Scientist: The target is a DUF2442 domain-containing protein from Saprospiraceae, possibly just one domain of it: MELIWLIKVEYVEDYKLKLFFNDNTIGIVDLRASFHGPIFEPLKEIEYFRKFKLNSWTVEWPNGADFSPEFLHSLAVQNKVELVNK

The starting binder is a 124-residue nanobody: QVQLVESGGGLVQTGDSLRLSCAASGRTISTYVMGWFRQAPGKERELVAAIGTSGSSTYYADFAKGRFTISRDNAKNMLYLRMSSLKPEDTAVYYCAARDVSRIYGPRSFFDYWGQGTQVTVSS

How does it sit, numbering each chain sequentially rather than by an antibody scheme?

Colleague: All structures and binding changes here are computed, not measured. The binder's CDR2 lies along the target's N-terminal stretch, Met1 to Trp5, while binder Leu47 and Ala50 meet target Trp57. CDR3 hydrogen-bonds to target Asp66 and Ser68 and forms a salt bridge with target Glu70.

Scientist: Is Tyr59→Glu + Gly106→Tyr + Ser109→Leu in the binder a gain or a loss?

Colleague: A predicted loss, so the start remains the incumbent. There, binder Tyr59 rests against target Trp5, and binder Gly106 and Ser109 hydrogen-bond to target Asp66. The new design cannot be placed reliably, so crowding around that aspartate is only a guess.

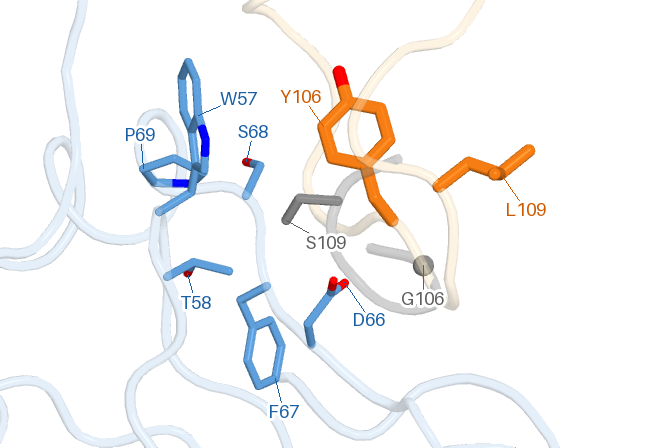
Gly106→Tyr + Ser109→Leu are shown near target Asp66 and Ser68, with old side chains gray, new ones orange and target residues blue. Dashes in these pictures mark polar contacts in a single prediction; the text goes by what most predictions agree on, which may be fewer bonds.

Scientist: In which direction does Ser54→Gly + Tyr59→Arg + Pro107→Lys push binding?

Colleague: Sharply upward in the prediction, making this the incumbent. In CDR2, Arg59 keeps the contact with target Trp5, adds target Trp57 and hydrogen-bonds to the backbone of target Ser56. Arginine can lie against aromatic rings while donating hydrogen bonds, though no change is isolated here. Binder Gly54 and Lys107 make little contact, and Pro107's contact with target Ile39 goes, but binder Phe110 now reaches target Pro69.

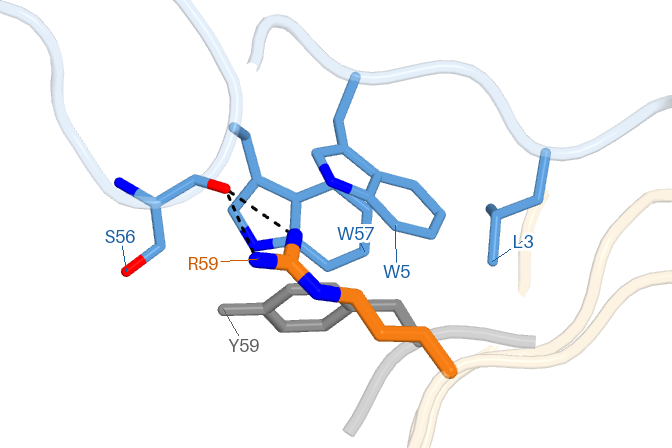
Tyr59→Arg is shown with target Trp5, Ser56 and Trp57.

Scientist: Assume Gly106→Thr is introduced. Is binding predicted to drop?

Colleague: No, it's predicted to rise, and the change is kept. This CDR3 position retains its backbone hydrogen bond to target Asp66, while threonine adds a side-chain hydrogen bond and close contact with the same residue. That fuller grip probably explains the gain.

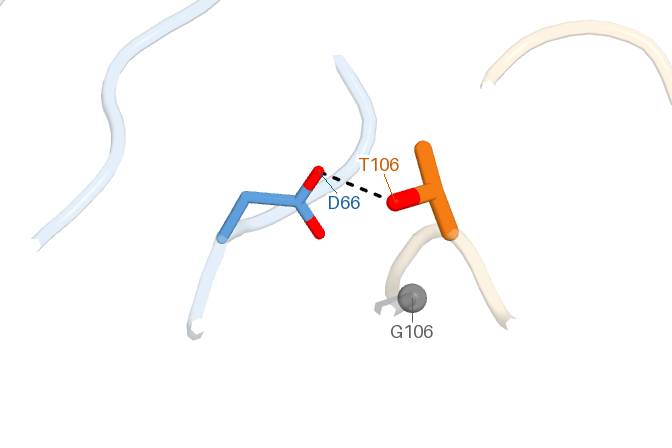
Gly106→Thr is shown beside target Asp66.

Scientist: Would you call Arg59→Lys + Phe110→Val a gain or a loss?

Colleague: A large predicted loss, so the incumbent stays. Lysine preserves arginine's contacts, but binder Val110 reaches only target Trp57, where phenylalanine also covers target Pro69. Binder Thr106 also fits less closely against target Asp66. The smaller side chain at 110 is my suspect, although the changes aren't separated.

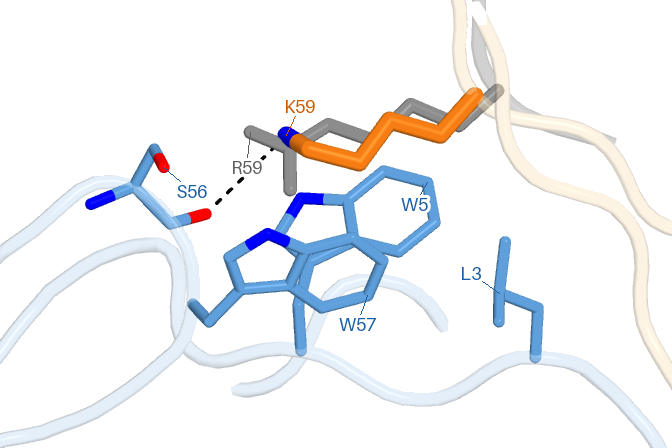
Arg59→Lys is shown with target Trp5, Ser56 and Trp57.

Scientist: Which way does Ser57→Arg + Phe110→Leu + Phe111→Tyr move binding?

Colleague: Downward, as modelled, and the design is set aside. Binder Arg57 gains a salt bridge to target Glu2 and contact with target Trp5. However, binder Leu110 misses target Pro69, and binder Tyr111 finds no stable partner. The CDR3 losses may outweigh the new charge pair.

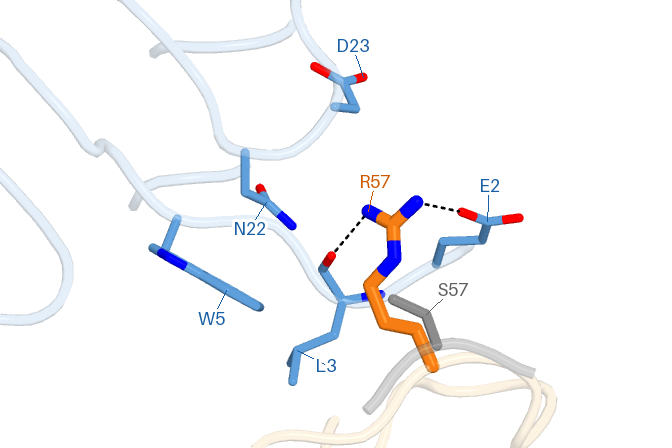
Ser57→Arg is shown with target Glu2, Leu3 and Trp5.

Scientist: Suppose Arg59→Val is made. Is binding expected to fall?

Colleague: Yes, it's expected to fall steeply, so arginine stays. No dependable arrangement emerges for this complex. A short, branched valine presumably cannot span target Trp5 and Trp57, and its side chain cannot hydrogen-bond to target Ser56.

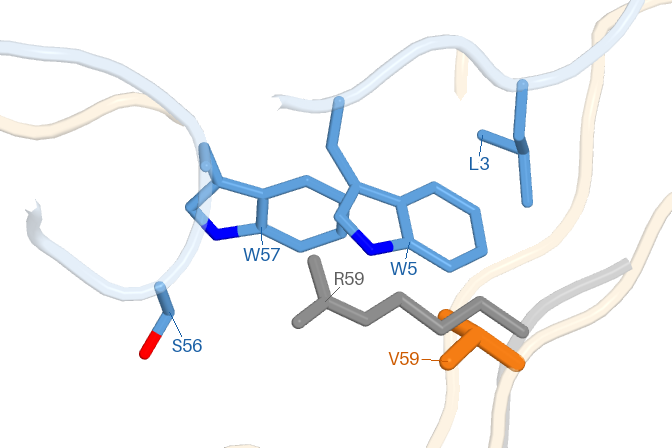
Arg59→Val is shown near target Trp5, Ser56 and Trp57.

Scientist: In your view, is Gly52→Gln + Tyr105→Phe a gain or a loss?

Colleague: A heavy computed loss, and neither is kept. Binder Phe105 still meets target Phe40. Binder Gln52 gains contacts with target Glu2 and Leu3, but binder Thr53 and Val101 let go of target Met1. Added bulk in CDR2 may disturb that end of the interface, though the missing hydroxyl at 105 could also matter.

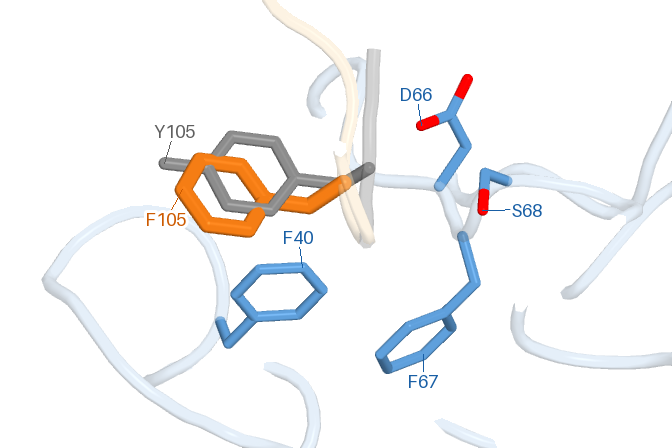
Tyr105→Phe is shown with target Phe40 and Phe67.

Scientist: Where does Tyr105→Pro + Phe110→Tyr push binding?

Colleague: Far downward, by prediction, leaving the incumbent in place. Binder Tyr110 keeps the ring's contacts and adds a hydrogen bond to target Glu70, but binder Pro105 loses target Phe40. Proline also restricts the backbone, so it may distort CDR3.

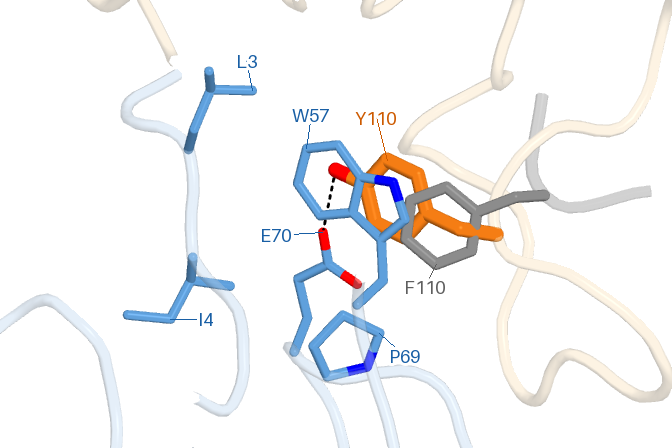
Phe110→Tyr is shown with target Trp57, Pro69 and Glu70.

Scientist: Assume Arg99→Tyr + Phe110→Ser. Is binding predicted to drop?

Colleague: No, it's predicted to rise greatly, and this becomes the incumbent. Binder position 99 trades its salt bridge with target Glu70 for hydrogen bonds to target Trp57 and Glu70, with the tyrosine lying against both and target Ser68. Binder Ser110 gives up phenylalanine's contacts, hydrogen-bonds to target Asp66 and nestles against target Ser68. The nanobody shifts, bringing its Tyr105 to target Phe71 and Ser74. These CDR3 changes may work together to allow the new seating.

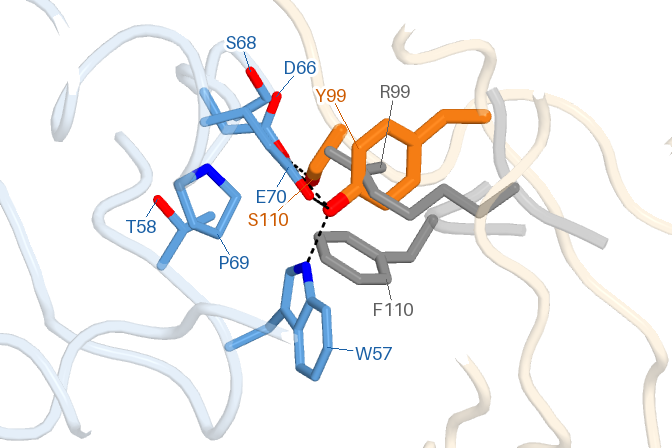
Arg99→Tyr + Phe110→Ser are shown with target Trp57, Asp66, Ser68 and Glu70.

Scientist: Is Arg59→Lys alone a gain or a loss?

Colleague: Seemingly neither, as predicted binding is about level, so arginine stays. Lysine keeps the contact with target Trp5 and the bond to target Ser56, and also touches target Trp57. Either long, positive side chain appears to serve here.

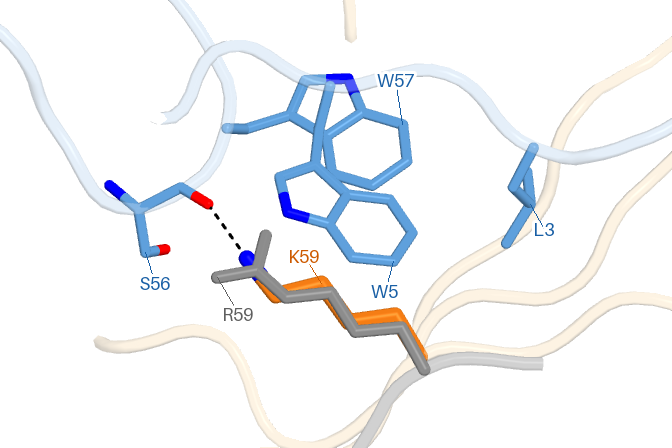
Arg59→Lys is shown beside target Trp5, Ser56 and Trp57.

Scientist: In which direction does Arg59→Tyr + Tyr99→Trp + Tyr105→Trp take binding?

Colleague: Steeply downward in the model, so none is retained. The complex is too uncertain to assign contacts. Tryptophans at binder 99 and 105 may be too bulky, and they lack the tyrosine hydroxyls suited to bonding with target Glu70 and Ser74.

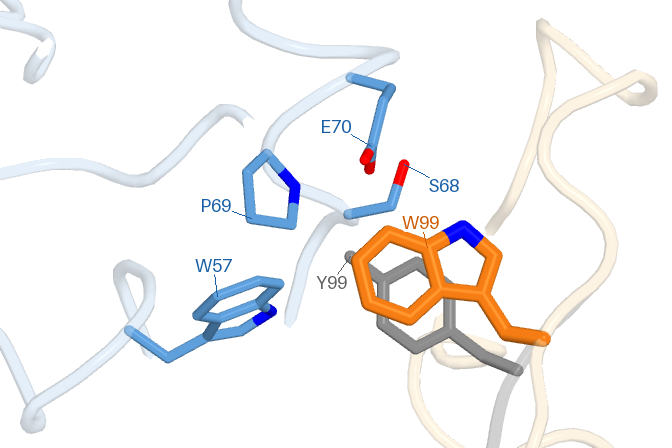
Tyr99→Trp is shown near target Trp57, Ser68 and Glu70.

Scientist: With Ile51→Met + Ser110→Tyr, is binding expected to drop?

Colleague: Yes, a large drop is expected, and the incumbent holds. Binder position 51 only grazes target Leu3 either way. Binder Tyr110 exchanges the bonds to target Asp66 for contact with target Trp57 and Pro69. The nanobody shifts, and its Tyr99 loses target Trp57 and Ser68, suggesting that rings at 99 and 110 compete for space.

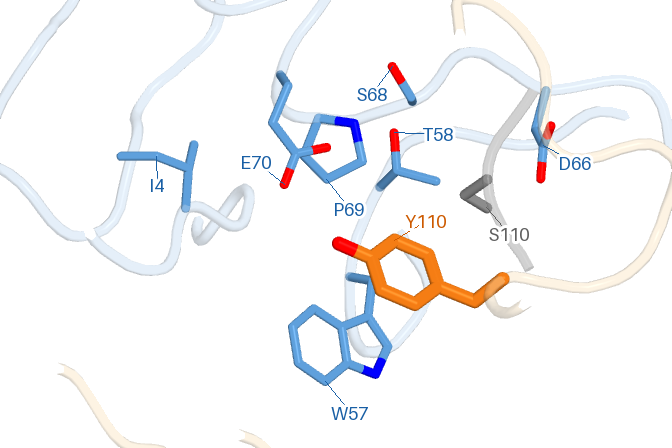
Ser110→Tyr is shown with target Trp57, Asp66 and Pro69.

Scientist: Would you count Arg59→Tyr by itself as a gain or a loss?

Colleague: A predicted wash, so the incumbent stands. Tyrosine loses the bond to target Ser56 but lies against target Trp5 and Trp57, which may compensate. That also points toward the tryptophans as the trouble in the earlier design combining them with this change.

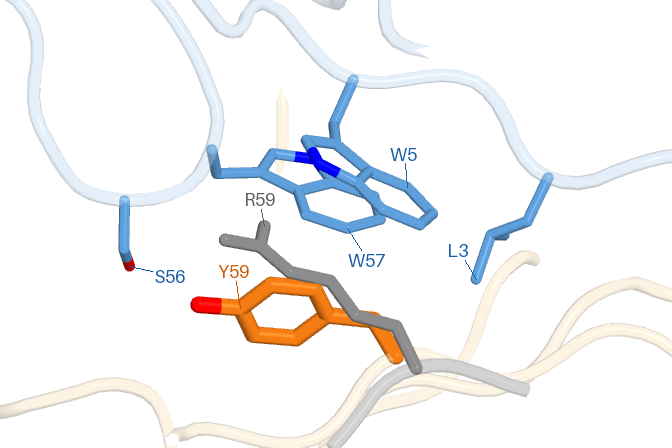
Arg59→Tyr is shown with target Trp5, Ser56 and Trp57.

Scientist: Which way does Tyr99→Phe push binding?

Colleague: Strongly downward, as computed, so tyrosine stays. The ring still touches target Ser68 and Glu70, but the hydrogen bonds to target Trp57 and Glu70 vanish, and binder Leu47 and Ile104 lose contacts too. Since only a hydroxyl is removed, it likely anchors this region.

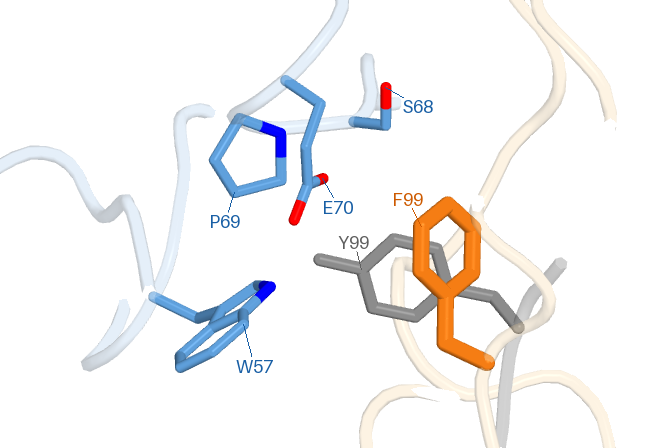
Tyr99→Phe is shown with target Trp57, Ser68 and Glu70.

Scientist: Assume Ser109→Asp is introduced. Is binding predicted to fall?

Colleague: Yes, it's predicted to fall a long way, and the change is discarded. Binder Ser109 only brushes target Phe40 and Asp66 through Ser68, and aspartate makes no lasting contact. Yet the nanobody moves, its Tyr99 losing target Ser68 and its Tyr105 losing target Phe71. Repulsion from target Asp66 is a plausible cause.

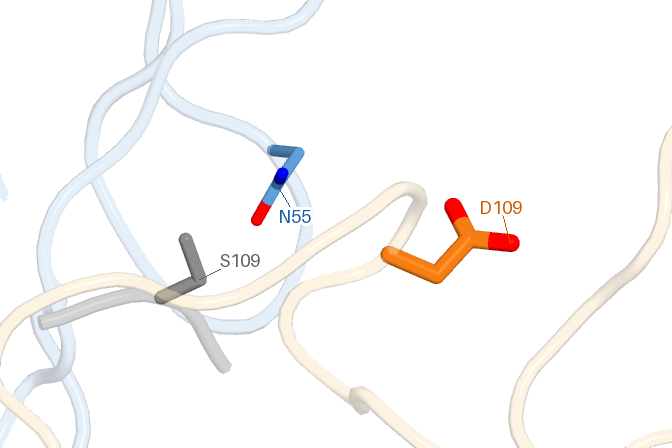
Ser109→Asp is shown with target Asn55, the old binder laid onto the new pose.

Scientist: Is Arg59→Tyr + Arg108→Tyr + Ser110→Tyr a gain or a loss?

Colleague: A large predicted loss, with no trustworthy placement, so the incumbent remains. Its Arg108 hydrogen-bonds to target Ser34, His36 and Ser68 and leans on target Phe71, while its Ser110 holds target Asp66. Since Arg59→Tyr alone is about neutral, disruption of this CDR3 network is the likelier cause.

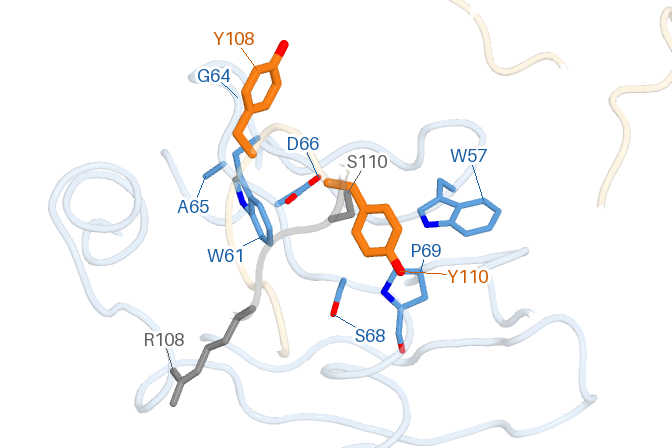
Arg108→Tyr + Ser110→Tyr are shown near target Trp57, Asp66 and Ser68, the variant laid onto the earlier design's pose.

Scientist: Which design is best overall?

Colleague: The one carrying Ser54→Gly + Tyr59→Arg + Arg99→Tyr + Gly106→Thr + Pro107→Lys + Phe110→Ser. Its interface is confidently modelled, and its predicted binding is far better than the start's. Its sequence is: QVQLVESGGGLVQTGDSLRLSCAASGRTISTYVMGWFRQAPGKERELVAAIGTGGSSTRYADFAKGRFTISRDNAKNMLYLRMSSLKPEDTAVYYCAAYDVSRIYTKRSSFDYWGQGTQVTVSS

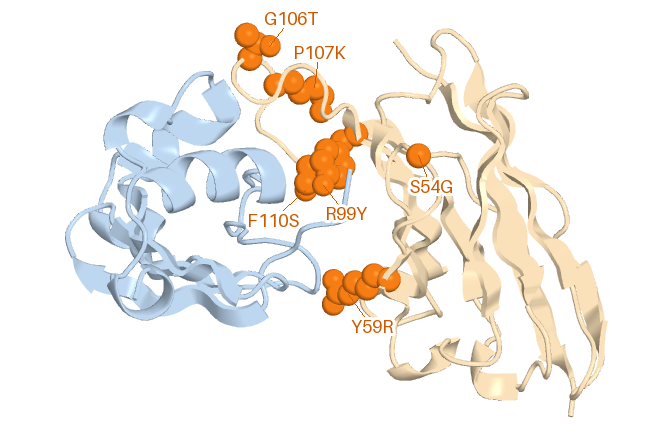
The whole final complex is shown with the target pale blue, the binder pale orange and side chains differing from the start as orange spheres.

Scientist: What does this target want from a binder?

Colleague: The predictions favor tyrosine at binder 99, linking target Trp57 and Glu70, paired with a small, polar serine at binder 110 facing target Asp66. Around them, binder Ile104, Tyr105 and Arg108 cover target Phe71, though their individual worth isn't isolated. Threonine at binder 106 helps before the nanobody shifts, but is not a main contact afterward. At binder 59, the predictions favor a long or aromatic side chain against target Trp5, with arginine, lysine and tyrosine about equal in the final setting.

They argue against valine at binder 59, phenylalanine at 99 and aspartate at 109. With less certainty, because those changes come in combinations, they also discourage proline at 105, tryptophan at 99 or 105, and a bulky ring at 110 once Tyr99 is in place.